# An antibody Fv against a DUF4258 domain-containing protein

The Fv covered a helical face of its target, a DUF4258 domain-containing protein from a Chloroflexota bacterium, along with an adjoining proline-rich loop. Every structure and binding outcome here was computed, not measured.

Target sequence: MPLNSSQLDTISRQVYQKFPDLKGTPPVVQSQSAPGAKSPGGSDQYLVVFKGKTPQNIVRVVRVTADGKGRVIKISASR

Starting design: VH: EVQLLESGGGLVQPGGSLRLSCAASGFTVSDFEMSWVRQAPGKGLEWVSAIEAGGGTTYYADSVKGRFTISRDNSKNTLYLQMNSLRAEDTAVYYCAKYSMAYPNFDFWGQGTLVTVSS VL: DIQMTQSPSSLSASVGDRVTITCRASQSVSRALNWYQQKPGKAPKLLIYAASRLASGVPSRFSGSGSGTDFTLTISSLQPEDFATYYCQQSYSDLKTFGQGTKVEIK

Co-folded model of the target and the binder:
Amino acid sequence: MPLNSSQLDTISRQVYQKFPDLKGTPPVVQSQSAPGAKSPGGSDQYLVVFKGKTPQNIVRVVRVTADGKGRVIKISASR
Amino acid sequence: EVQLLESGGGLVQPGGSLRLSCAASGFTVSDFEMSWVRQAPGKGLEWVSAIEAGGGTTYYADSVKGRFTISRDNSKNTLYLQMNSLRAEDTAVYYCAKYSMAYPNFDFWGQGTLVTVSS
Amino acid sequence: DIQMTQSPSSLSASVGDRVTITCRASQSVSRALNWYQQKPGKAPKLLIYAASRLASGVPSRFSGSGSGTDFTLTISSLQPEDFATYYCQQSYSDLKTFGQGTKVEIK
């Protein structure tokens, strides 16, 4: 099932708490297959990508892996 | 379809109290940050208060802090603004607005309810 | 609080004119800057978000630009239905703030 707007807001709030400079760089949502075995009904994972610039004009990319219910599995940031 | 309907406005004397309601449909009110935004007659928009999704942390503009309380009743899917110690400068149309955190902006607004504070 | 200052406070223009409205924030708001249109007796309507993205259903004659502290709303060819007041609004802070508004009148 695709992420709904409430789930996207929850993910975005967590990212913006850590990286406030990404506010105003709306995320891009991508479906992806989870590595390894999948549980019944839980095969969907989403990659949510926030891309923006720091105040120092350095590109920052935050990638969030979320499950089919919109729960955050992993957050990884460039730099 | 998202809809917001404000009610509870009216005429009130200075120092009085009034509670505004905002009935929401098409979404669950506790899933999103919600705000009150007001507009005095002939004037611009002024953000008044917000309540966060989930845990419900609240925020207030300095002009209303200590006098206004934002709350919600999730069983009724309704947002409230309790307004105490009202002053003439609180006279305004009060809008309920849904906030989208991802973008972030106010994506849906009600039509407003008029509060007049006058002797 | 982050203060938002719009310029001009009002303007008059003819149908077909290019109209530019500016908004300055007292400190950086990154790209968390929105523009709303409000017609008399109506609720505000989202026009531009994330500084430059058009909201759904907004005509392409509207555009936004800027980042940090200086932002611009442009109407490339003013239409009669664009008579309204326009507000910028920052979403960077938990304490959202609006500019004072710009009233656009059609000559």
């Amino acid at each position: 099932m695709p992420l709904n707007s409430s789930q996207l807001d929850t993910i975005s709030r967590q990212v913006y708490q850590k990286f406030p400079d990404l506010k105003g760089t709306p995320p891009v949502v991508q479906s992806q297959s989870a590595p390894g075995a999948k549980s019944p009904g839980g095969s969907d994972q989403y990659l949510v990508v926030f891309k923006g610039k720091t105040p120092q004009n350095i590109v920052r990319v935050v990638r969030v892996t979320a499950d089919g219910k919109g729960r955050v599995i992993k957050i990884s940031a460039s730099r | 379809e998202v809809q917001l309907l404000e009610s509870g406005g009216g005429l009130v004397q200075p120092g009085g109290s009034l509670r505004l309601s905002c009935a929401a449909s098409g979404f669950t009110v506790s899933d999103f940050e919600m705000s009150w935004v007001r507009q005095a007659p002939g004037k611009g928009l002024e953000w008044v208060s917000a309540i966060e999704a989930g845990g419900g942390t609240t925020y207030y503009a300095d002009s209303v802090k200590g006098r206004f309380t934002i709350s919600r009743d999730n069983s009724k899917n309704t947002l409230y603004l309790q307004m105490n110690s009202l002053r003439a400068e609180d006279t305004a149309v009060y809008y309920c607005a849904k906030y989208s955190m991802a973008y972030p902006n106010f994506d849906f607004w009600g039509q407003g309810t008029l509060v007049t504070v006058s002797s | 609080d982050i203060q938002m200052t719009q310029s001009p406070s009002s303007l008059s223009a003819s149908v077909g004119d290019r109209v530019t409205i500016t908004c300055r924030a007292s400190q950086s708001v990154s790209r968390a800057l929105n523009w709303y249109q409000q017609k008399p007796g109506k609720a505000p309507k989202l026009l531009i978000y994330a500084a430059s993205r058009l909201a759904s259903g907004v005509p392409s004659r509207f555009s936004g630009s800027g980042s940090g502290t200086d932002f611009t709303l442009t109407i490339s060819s003013l239409q009669p239905e664009d008579f309204a007041t326009y507000y910028c609004q920052q979403s960077y802070s938990d304490l959202k703030t609006f500019g004072q508004g710009t009233k656009v009148e059609i000559k």

Binder residues carry HC or LC for the heavy or light chain, each numbered sequentially; all other residues are the target's. Initially the HC lay along the helix from Ser5 to Tyr16, while the LC covered Pro20 through Pro26.

## 1. HC Ala53 and LC Arg53

Tryptophan in place of HC Ala53, with leucine in place of LC Arg53, was predicted to make the binder far less potent than the starting design. In CDR-H2, HC Ala53 had only grazed Arg13; in CDR-L2, LC Arg53 had rested against Pro26. The variant had no reliable pose, so crowding by the large indole was only a guess.

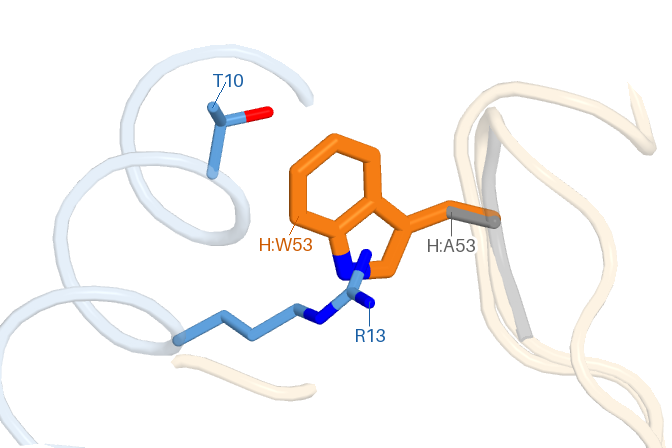
Tryptophan in place of HC Ala53, overlaid on the earlier pose near Thr10 and Arg13, with the old side chain gray, the new one orange and target residues blue. Throughout, dashed lines are the polar contacts of just the one model drawn; the text goes by what most predictions agree on, which may be fewer bonds.

## 2. HC Phe32 and HC Tyr99

With methionine in place of HC Phe32 and tryptophan in place of HC Tyr99, predicted binding deteriorated sharply. The CDR-H1 phenylalanine had covered Ser5, Ser6 and Asp9, while the CDR-H3 tyrosine had just reached Asp9. Losing a flat ring or adding bulk nearby could have hurt, but no dependable complex emerged to distinguish them.

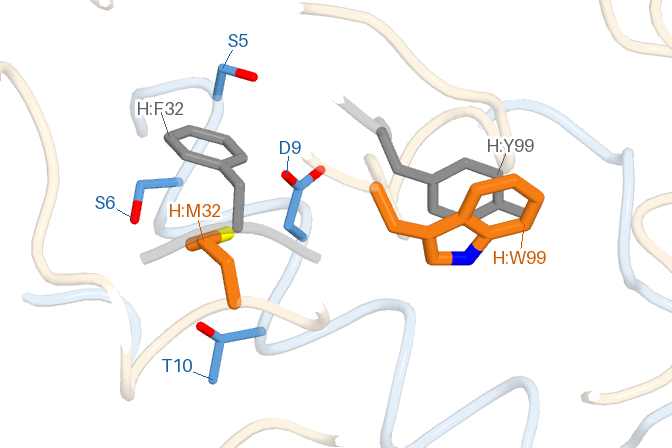
Methionine in place of HC Phe32 and tryptophan in place of HC Tyr99, near Ser5, Ser6 and Asp9.

## 3. HC Asp31 and LC Ser91

Against the starting design, isoleucine in place of HC Asp31 plus lysine in place of LC Ser91 was computed to bind far more weakly. HC Asp31 had leaned on Ser6, and LC Ser91, in CDR-L3, had brushed Lys23. The new lysine might have repelled Lys23, but the pose was too uncertain to blame either mutation.

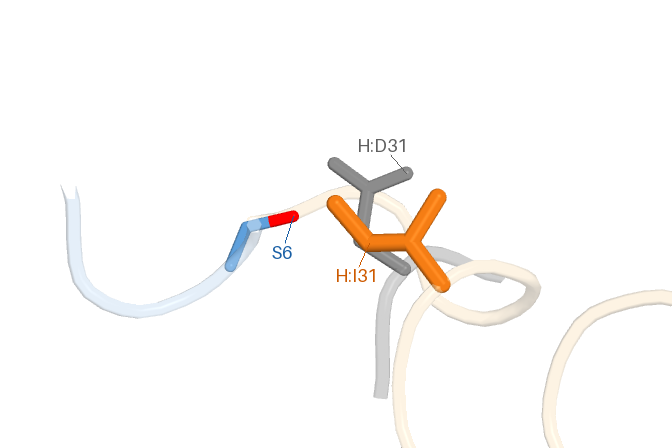
Isoleucine in place of HC Asp31, beside Ser6.

## 4. HC Ala102

Phenylalanine in place of HC Ala102 was expected to leave the binder much less potent. This CDR-H3 alanine had nestled against Leu8 and Pro27, its backbone hydrogen-bonding to Asp9 and Tyr16. Phenylalanine kept the packing and the Asp9 bond but lost the Tyr16 bond, and HC Tyr103 came off Pro26. The ring probably needed more room than the site offered.

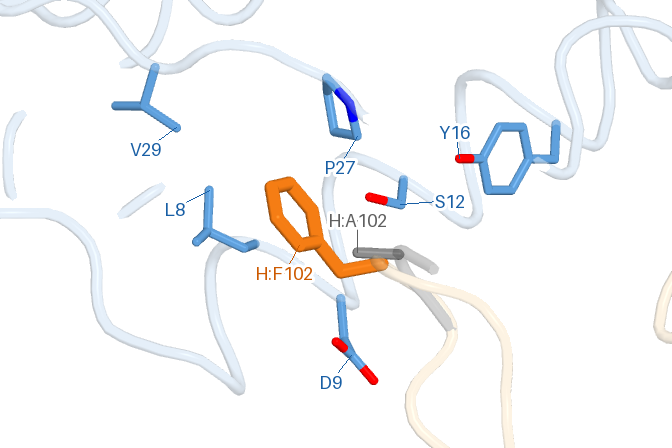
Phenylalanine in place of HC Ala102, among Leu8, Asp9, Tyr16 and Pro27.

## 5. LC Arg53

For asparagine in place of LC Arg53, modelled binding declined. Arginine's long side chain had lain against Pro26, which the shorter asparagine scarcely reached. In this design, that packing apparently mattered.

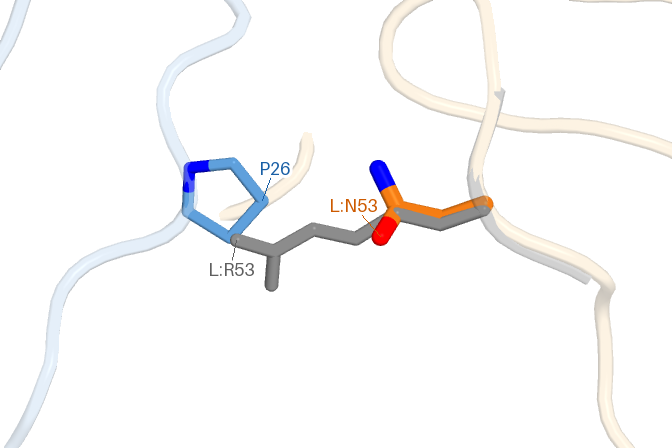
Asparagine in place of LC Arg53, beside Pro26.

## 6. HC Phe32 and HC Ser100

Tyrosine in place of HC Phe32 with asparagine in place of HC Ser100 was predicted to be roughly equivalent to the starting design. Tyrosine added hydrogen bonds to Ser5 and the Ser6 backbone and still covered Ser6 and Asp9, but no longer packed against Ser5. HC Asn100, like the serine, only skimmed Asp9. The new bonds brought no net gain in this pairing.

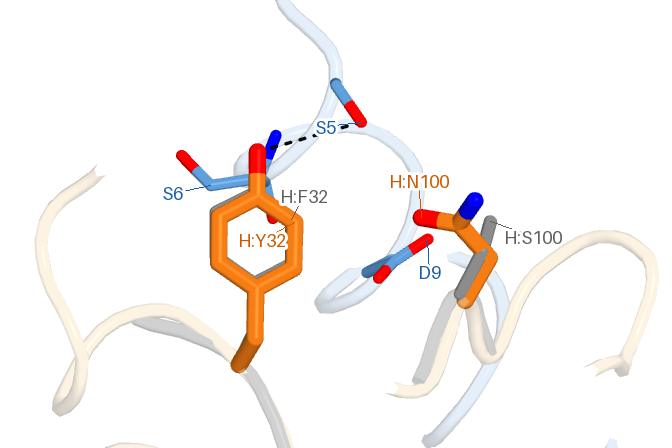
Tyrosine in place of HC Phe32 and asparagine in place of HC Ser100, near Ser5, Ser6 and Asp9.

## 7. HC Phe32 and HC Tyr99

Tyrosine in place of HC Phe32, with phenylalanine in place of HC Tyr99, was predicted to make the binder more potent. HC Tyr32 formed the same hydrogen bonds as in step 6 while retaining all the original packing. HC Phe99 remained marginal to Asp9, and LC Arg31 gained a backbone-to-backbone hydrogen bond with Lys23.

A hydroxyl-bearing ring plausibly suited the two target serines, though neither mutation was tested alone. Both were carried forward in the new best design so far.

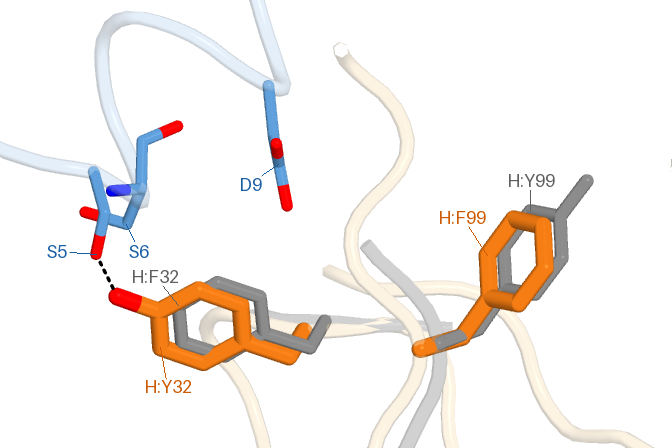
Tyrosine in place of HC Phe32 and phenylalanine in place of HC Tyr99, near Ser5, Ser6 and Asp9.

## 8. HC Ser100

With proline in place of HC Ser100, computed binding fell far below the best design so far. Serine had hardly met Asp9, yet the variant yielded no trustworthy pose. Proline restricts the backbone and removes its amide hydrogen, so it may have distorted CDR-H3.

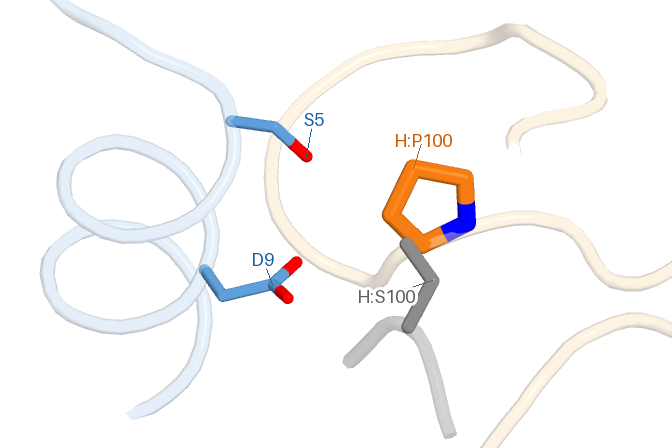
Proline in place of HC Ser100, near Ser5 and Asp9.

## 9. HC Met101

Asparagine in place of HC Met101 was far weaker in prediction than the best design so far. Methionine had spanned Asp9, Arg13 and Tyr16. Asparagine kept the backbone bond to Asp9 and added another hydrogen bond there, but lost Tyr16. Packing also disappeared between HC Tyr32 and Ser5, HC Ala102 and Pro27, and LC Tyr49 and Pro26. A polar amide seemingly fitted poorly here, despite its extra bond.

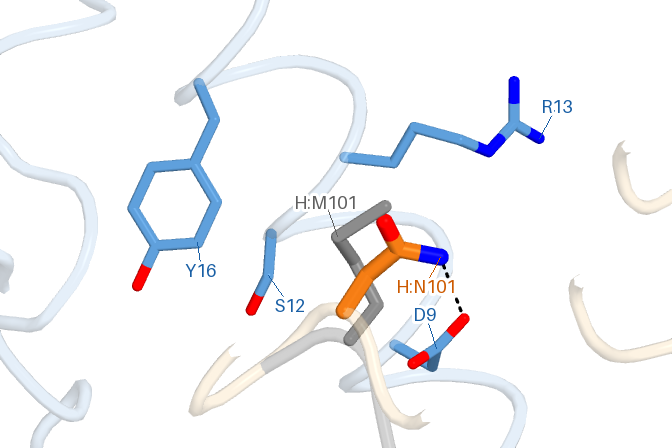
Asparagine in place of HC Met101, near Asp9, Arg13 and Tyr16.

## 10. HC Ser30

Asparagine in place of HC Ser30 was expected to leave the binder about equally potent. Neither residue made lasting contact with the target, which probably explained the tolerance at this CDR-H1 position. Serine stayed.

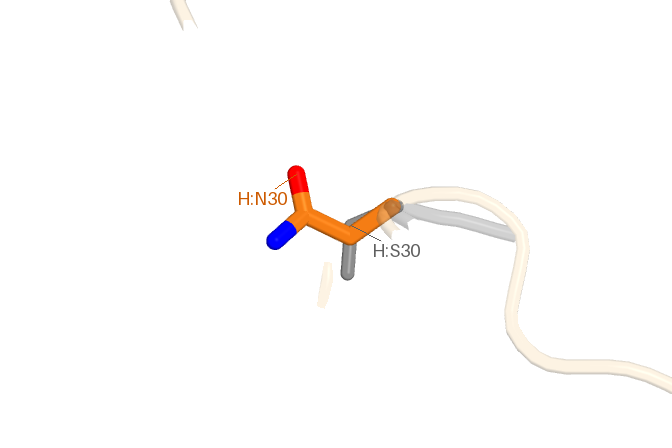
Asparagine in place of HC Ser30, with no target residue close enough to draw.

## 11. HC Tyr103

For phenylalanine in place of HC Tyr103, predicted binding persisted essentially unchanged. Both rings lay against Pro26, suggesting that the hydroxyl contributed little. Tyrosine was retained.

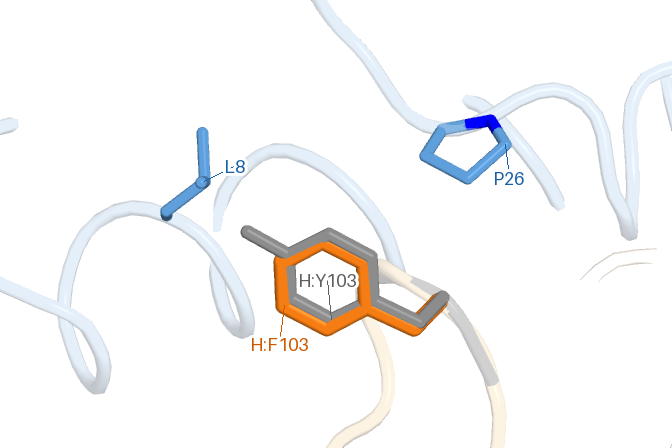
Phenylalanine in place of HC Tyr103, near Leu8 and Pro26.

## 12. HC Pro104

Leucine in place of HC Pro104 was modelled as stronger than the best design so far. This CDR-H3 proline had only grazed Gly24, whereas leucine packed against Tyr16 and Lys23, although HC Met101 gave up its own Tyr16 contact. The branched hydrocarbon likely suited the aromatic ring and the lysine's aliphatic stem. Leucine was carried forward.

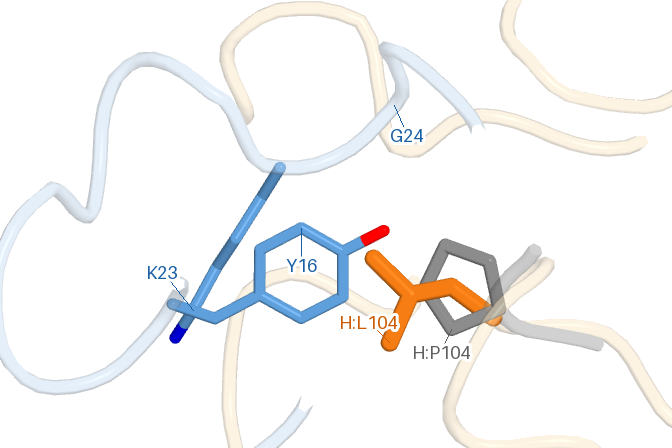
Leucine in place of HC Pro104, near Tyr16, Lys23 and Gly24.

## 13. LC Arg31 and LC Tyr49

Alanine in place of LC Arg31, with leucine in place of LC Tyr49, was predicted to leave potency about level. In CDR-L1, alanine preserved both the backbone bond with Lys23 and the packing on Gly24, so neither seemed to need arginine. The framework leucine largely withdrew from Pro26 without evident net cost. Neither mutation was adopted.

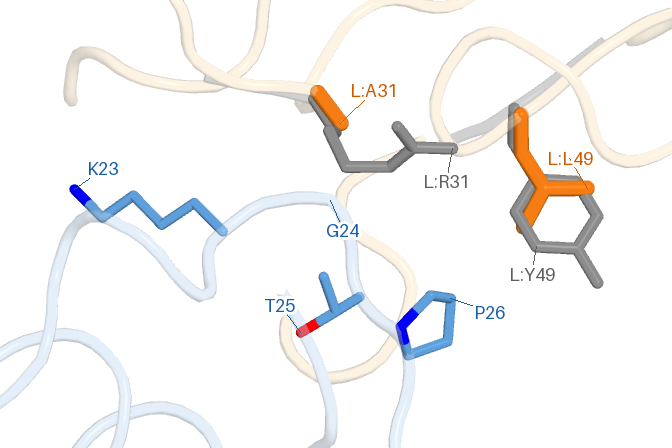
Alanine in place of LC Arg31 and leucine in place of LC Tyr49, near Lys23, Gly24 and Pro26.

## 14. HC Ser100 and HC Leu104

With threonine in place of HC Ser100 and phenylalanine in place of HC Leu104, computed binding deteriorated greatly. Threonine gained a hydrogen bond to Asp9, and phenylalanine still met Tyr16 and Lys23. However, the salt bridge from HC Glu52 to Arg13 vanished, as did the hydrogen bonds from LC Ser30 to the Asp21 backbone and LC Arg31 to Lys23. These scattered losses suggested that the Fv had shifted.

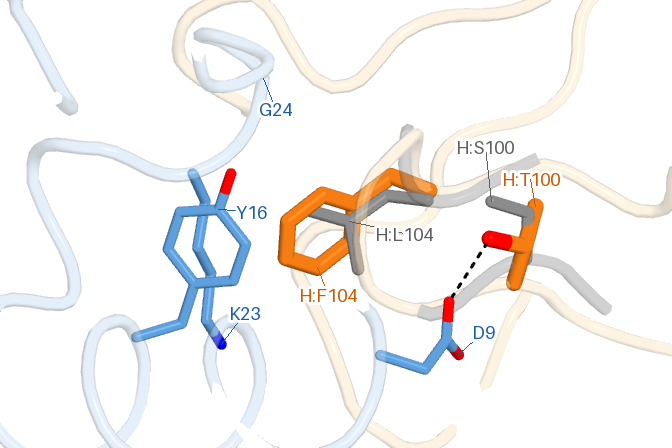
Threonine in place of HC Ser100 and phenylalanine in place of HC Leu104, near Asp9, Tyr16 and Lys23.

## 15. HC Leu104 and LC Arg31

Phenylalanine in place of HC Leu104 plus isoleucine in place of LC Arg31 was predicted to be far weaker than the best design so far. The ring reached Gly24 as well as Tyr16 and Lys23; isoleucine kept Gly24 but lost the Lys23 backbone bond. HC Met101 regained Tyr16, and HC Asp31 traded packing on Ser6 for a hydrogen bond.

As in step 14, the Arg13 salt bridge and the Asp21 bond disappeared. That made the shared phenylalanine the likely cause, although it was never tried alone.

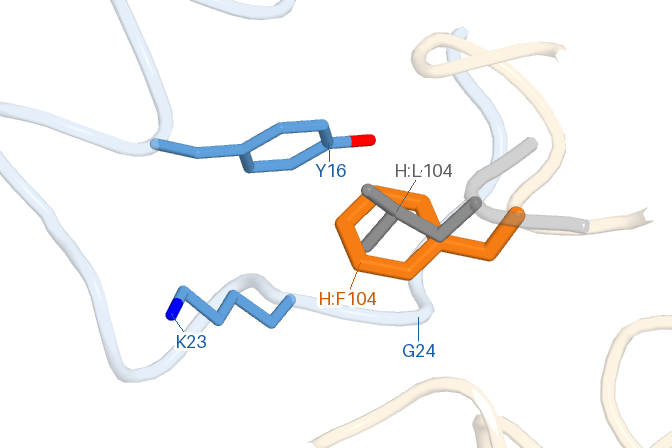
Phenylalanine in place of HC Leu104, near Tyr16, Lys23 and Gly24.

## 16. HC Tyr103

Glutamate in place of HC Tyr103 was expected to leave the binder about as potent as before. Glutamate made only glancing contact with Pro26, so the ring's packing appeared dispensable. Tyrosine stayed.

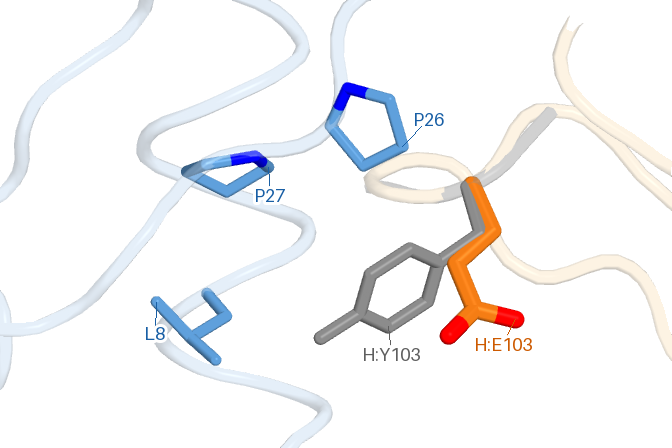
Glutamate in place of HC Tyr103, near Leu8, Pro26 and Pro27.

## 17. HC Met101 and LC Arg53

With valine in place of HC Met101 and asparagine in place of LC Arg53, modelled binding held roughly steady. Valine preserved the Asp9 backbone bond and the packing on Asp9 and Arg13, and added Ser12. HC Glu33 gained a salt bridge to Arg13, HC Glu52 packed against that arginine, and HC Tyr103 reached Pro27, while HC Tyr32 lost Asp9.

LC Asn53 had no lasting contact, but the arginine had by now nearly left Pro26 anyway. That, or compensation by valine, could explain the difference from step 5. Neither mutation was kept.

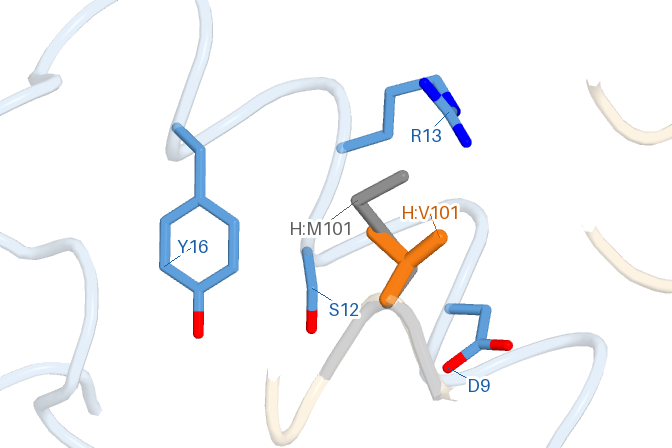
Valine in place of HC Met101, near Asp9, Ser12, Arg13 and Tyr16.

## The final design and what the target favored

The best design overall came from step 12 and carried HC Tyr32, HC Phe99 and HC Leu104. It was predicted to bind far better than the start, with a confidently modelled interface.

Final design: VH: EVQLLESGGGLVQPGGSLRLSCAASGFTVSDYEMSWVRQAPGKGLEWVSAIEAGGGTTYYADSVKGRFTISRDNSKNTLYLQMNSLRAEDTAVYYCAKFSMAYLNFDFWGQGTLVTVSS VL: DIQMTQSPSSLSASVGDRVTITCRASQSVSRALNWYQQKPGKAPKLLIYAASRLASGVPSRFSGSGSGTDFTLTISSLQPEDFATYYCQQSYSDLKTFGQGTKVEIK

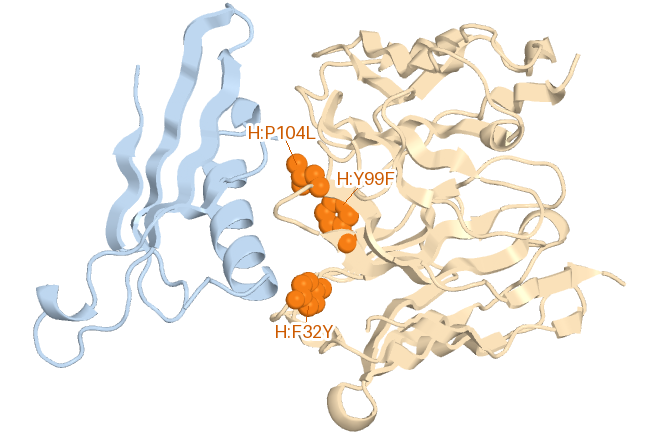
The whole final complex, with the target pale blue, the binder pale orange and side chains differing from the start as orange spheres.

Along the helix, the predictions favored tyrosine at HC 32 over Ser5, Ser6 and Asp9, in combination with phenylalanine at HC 99. They favored a nonpolar residue at HC 101 and a small one at HC 102, preserving backbone bonds to Asp9 and Tyr16. Leucine at HC 104 bridged Tyr16 and Lys23.

HC Glu52 paired with Arg13, while LC Ser30, LC Arg31 and LC Tyr92 held the Pro20 to Gly24 stretch, largely through hydrogen bonds involving backbone atoms. These contacts looked worth preserving, though the glutamate, serine and tyrosine were never varied. HC 30 and HC 103 tolerated the replacements tried.

The predictions argued against proline at HC 100, asparagine at HC 101, and phenylalanine at HC 102 and probably HC 104. An added hydrogen bond to Asp9 did not make up for contacts lost elsewhere.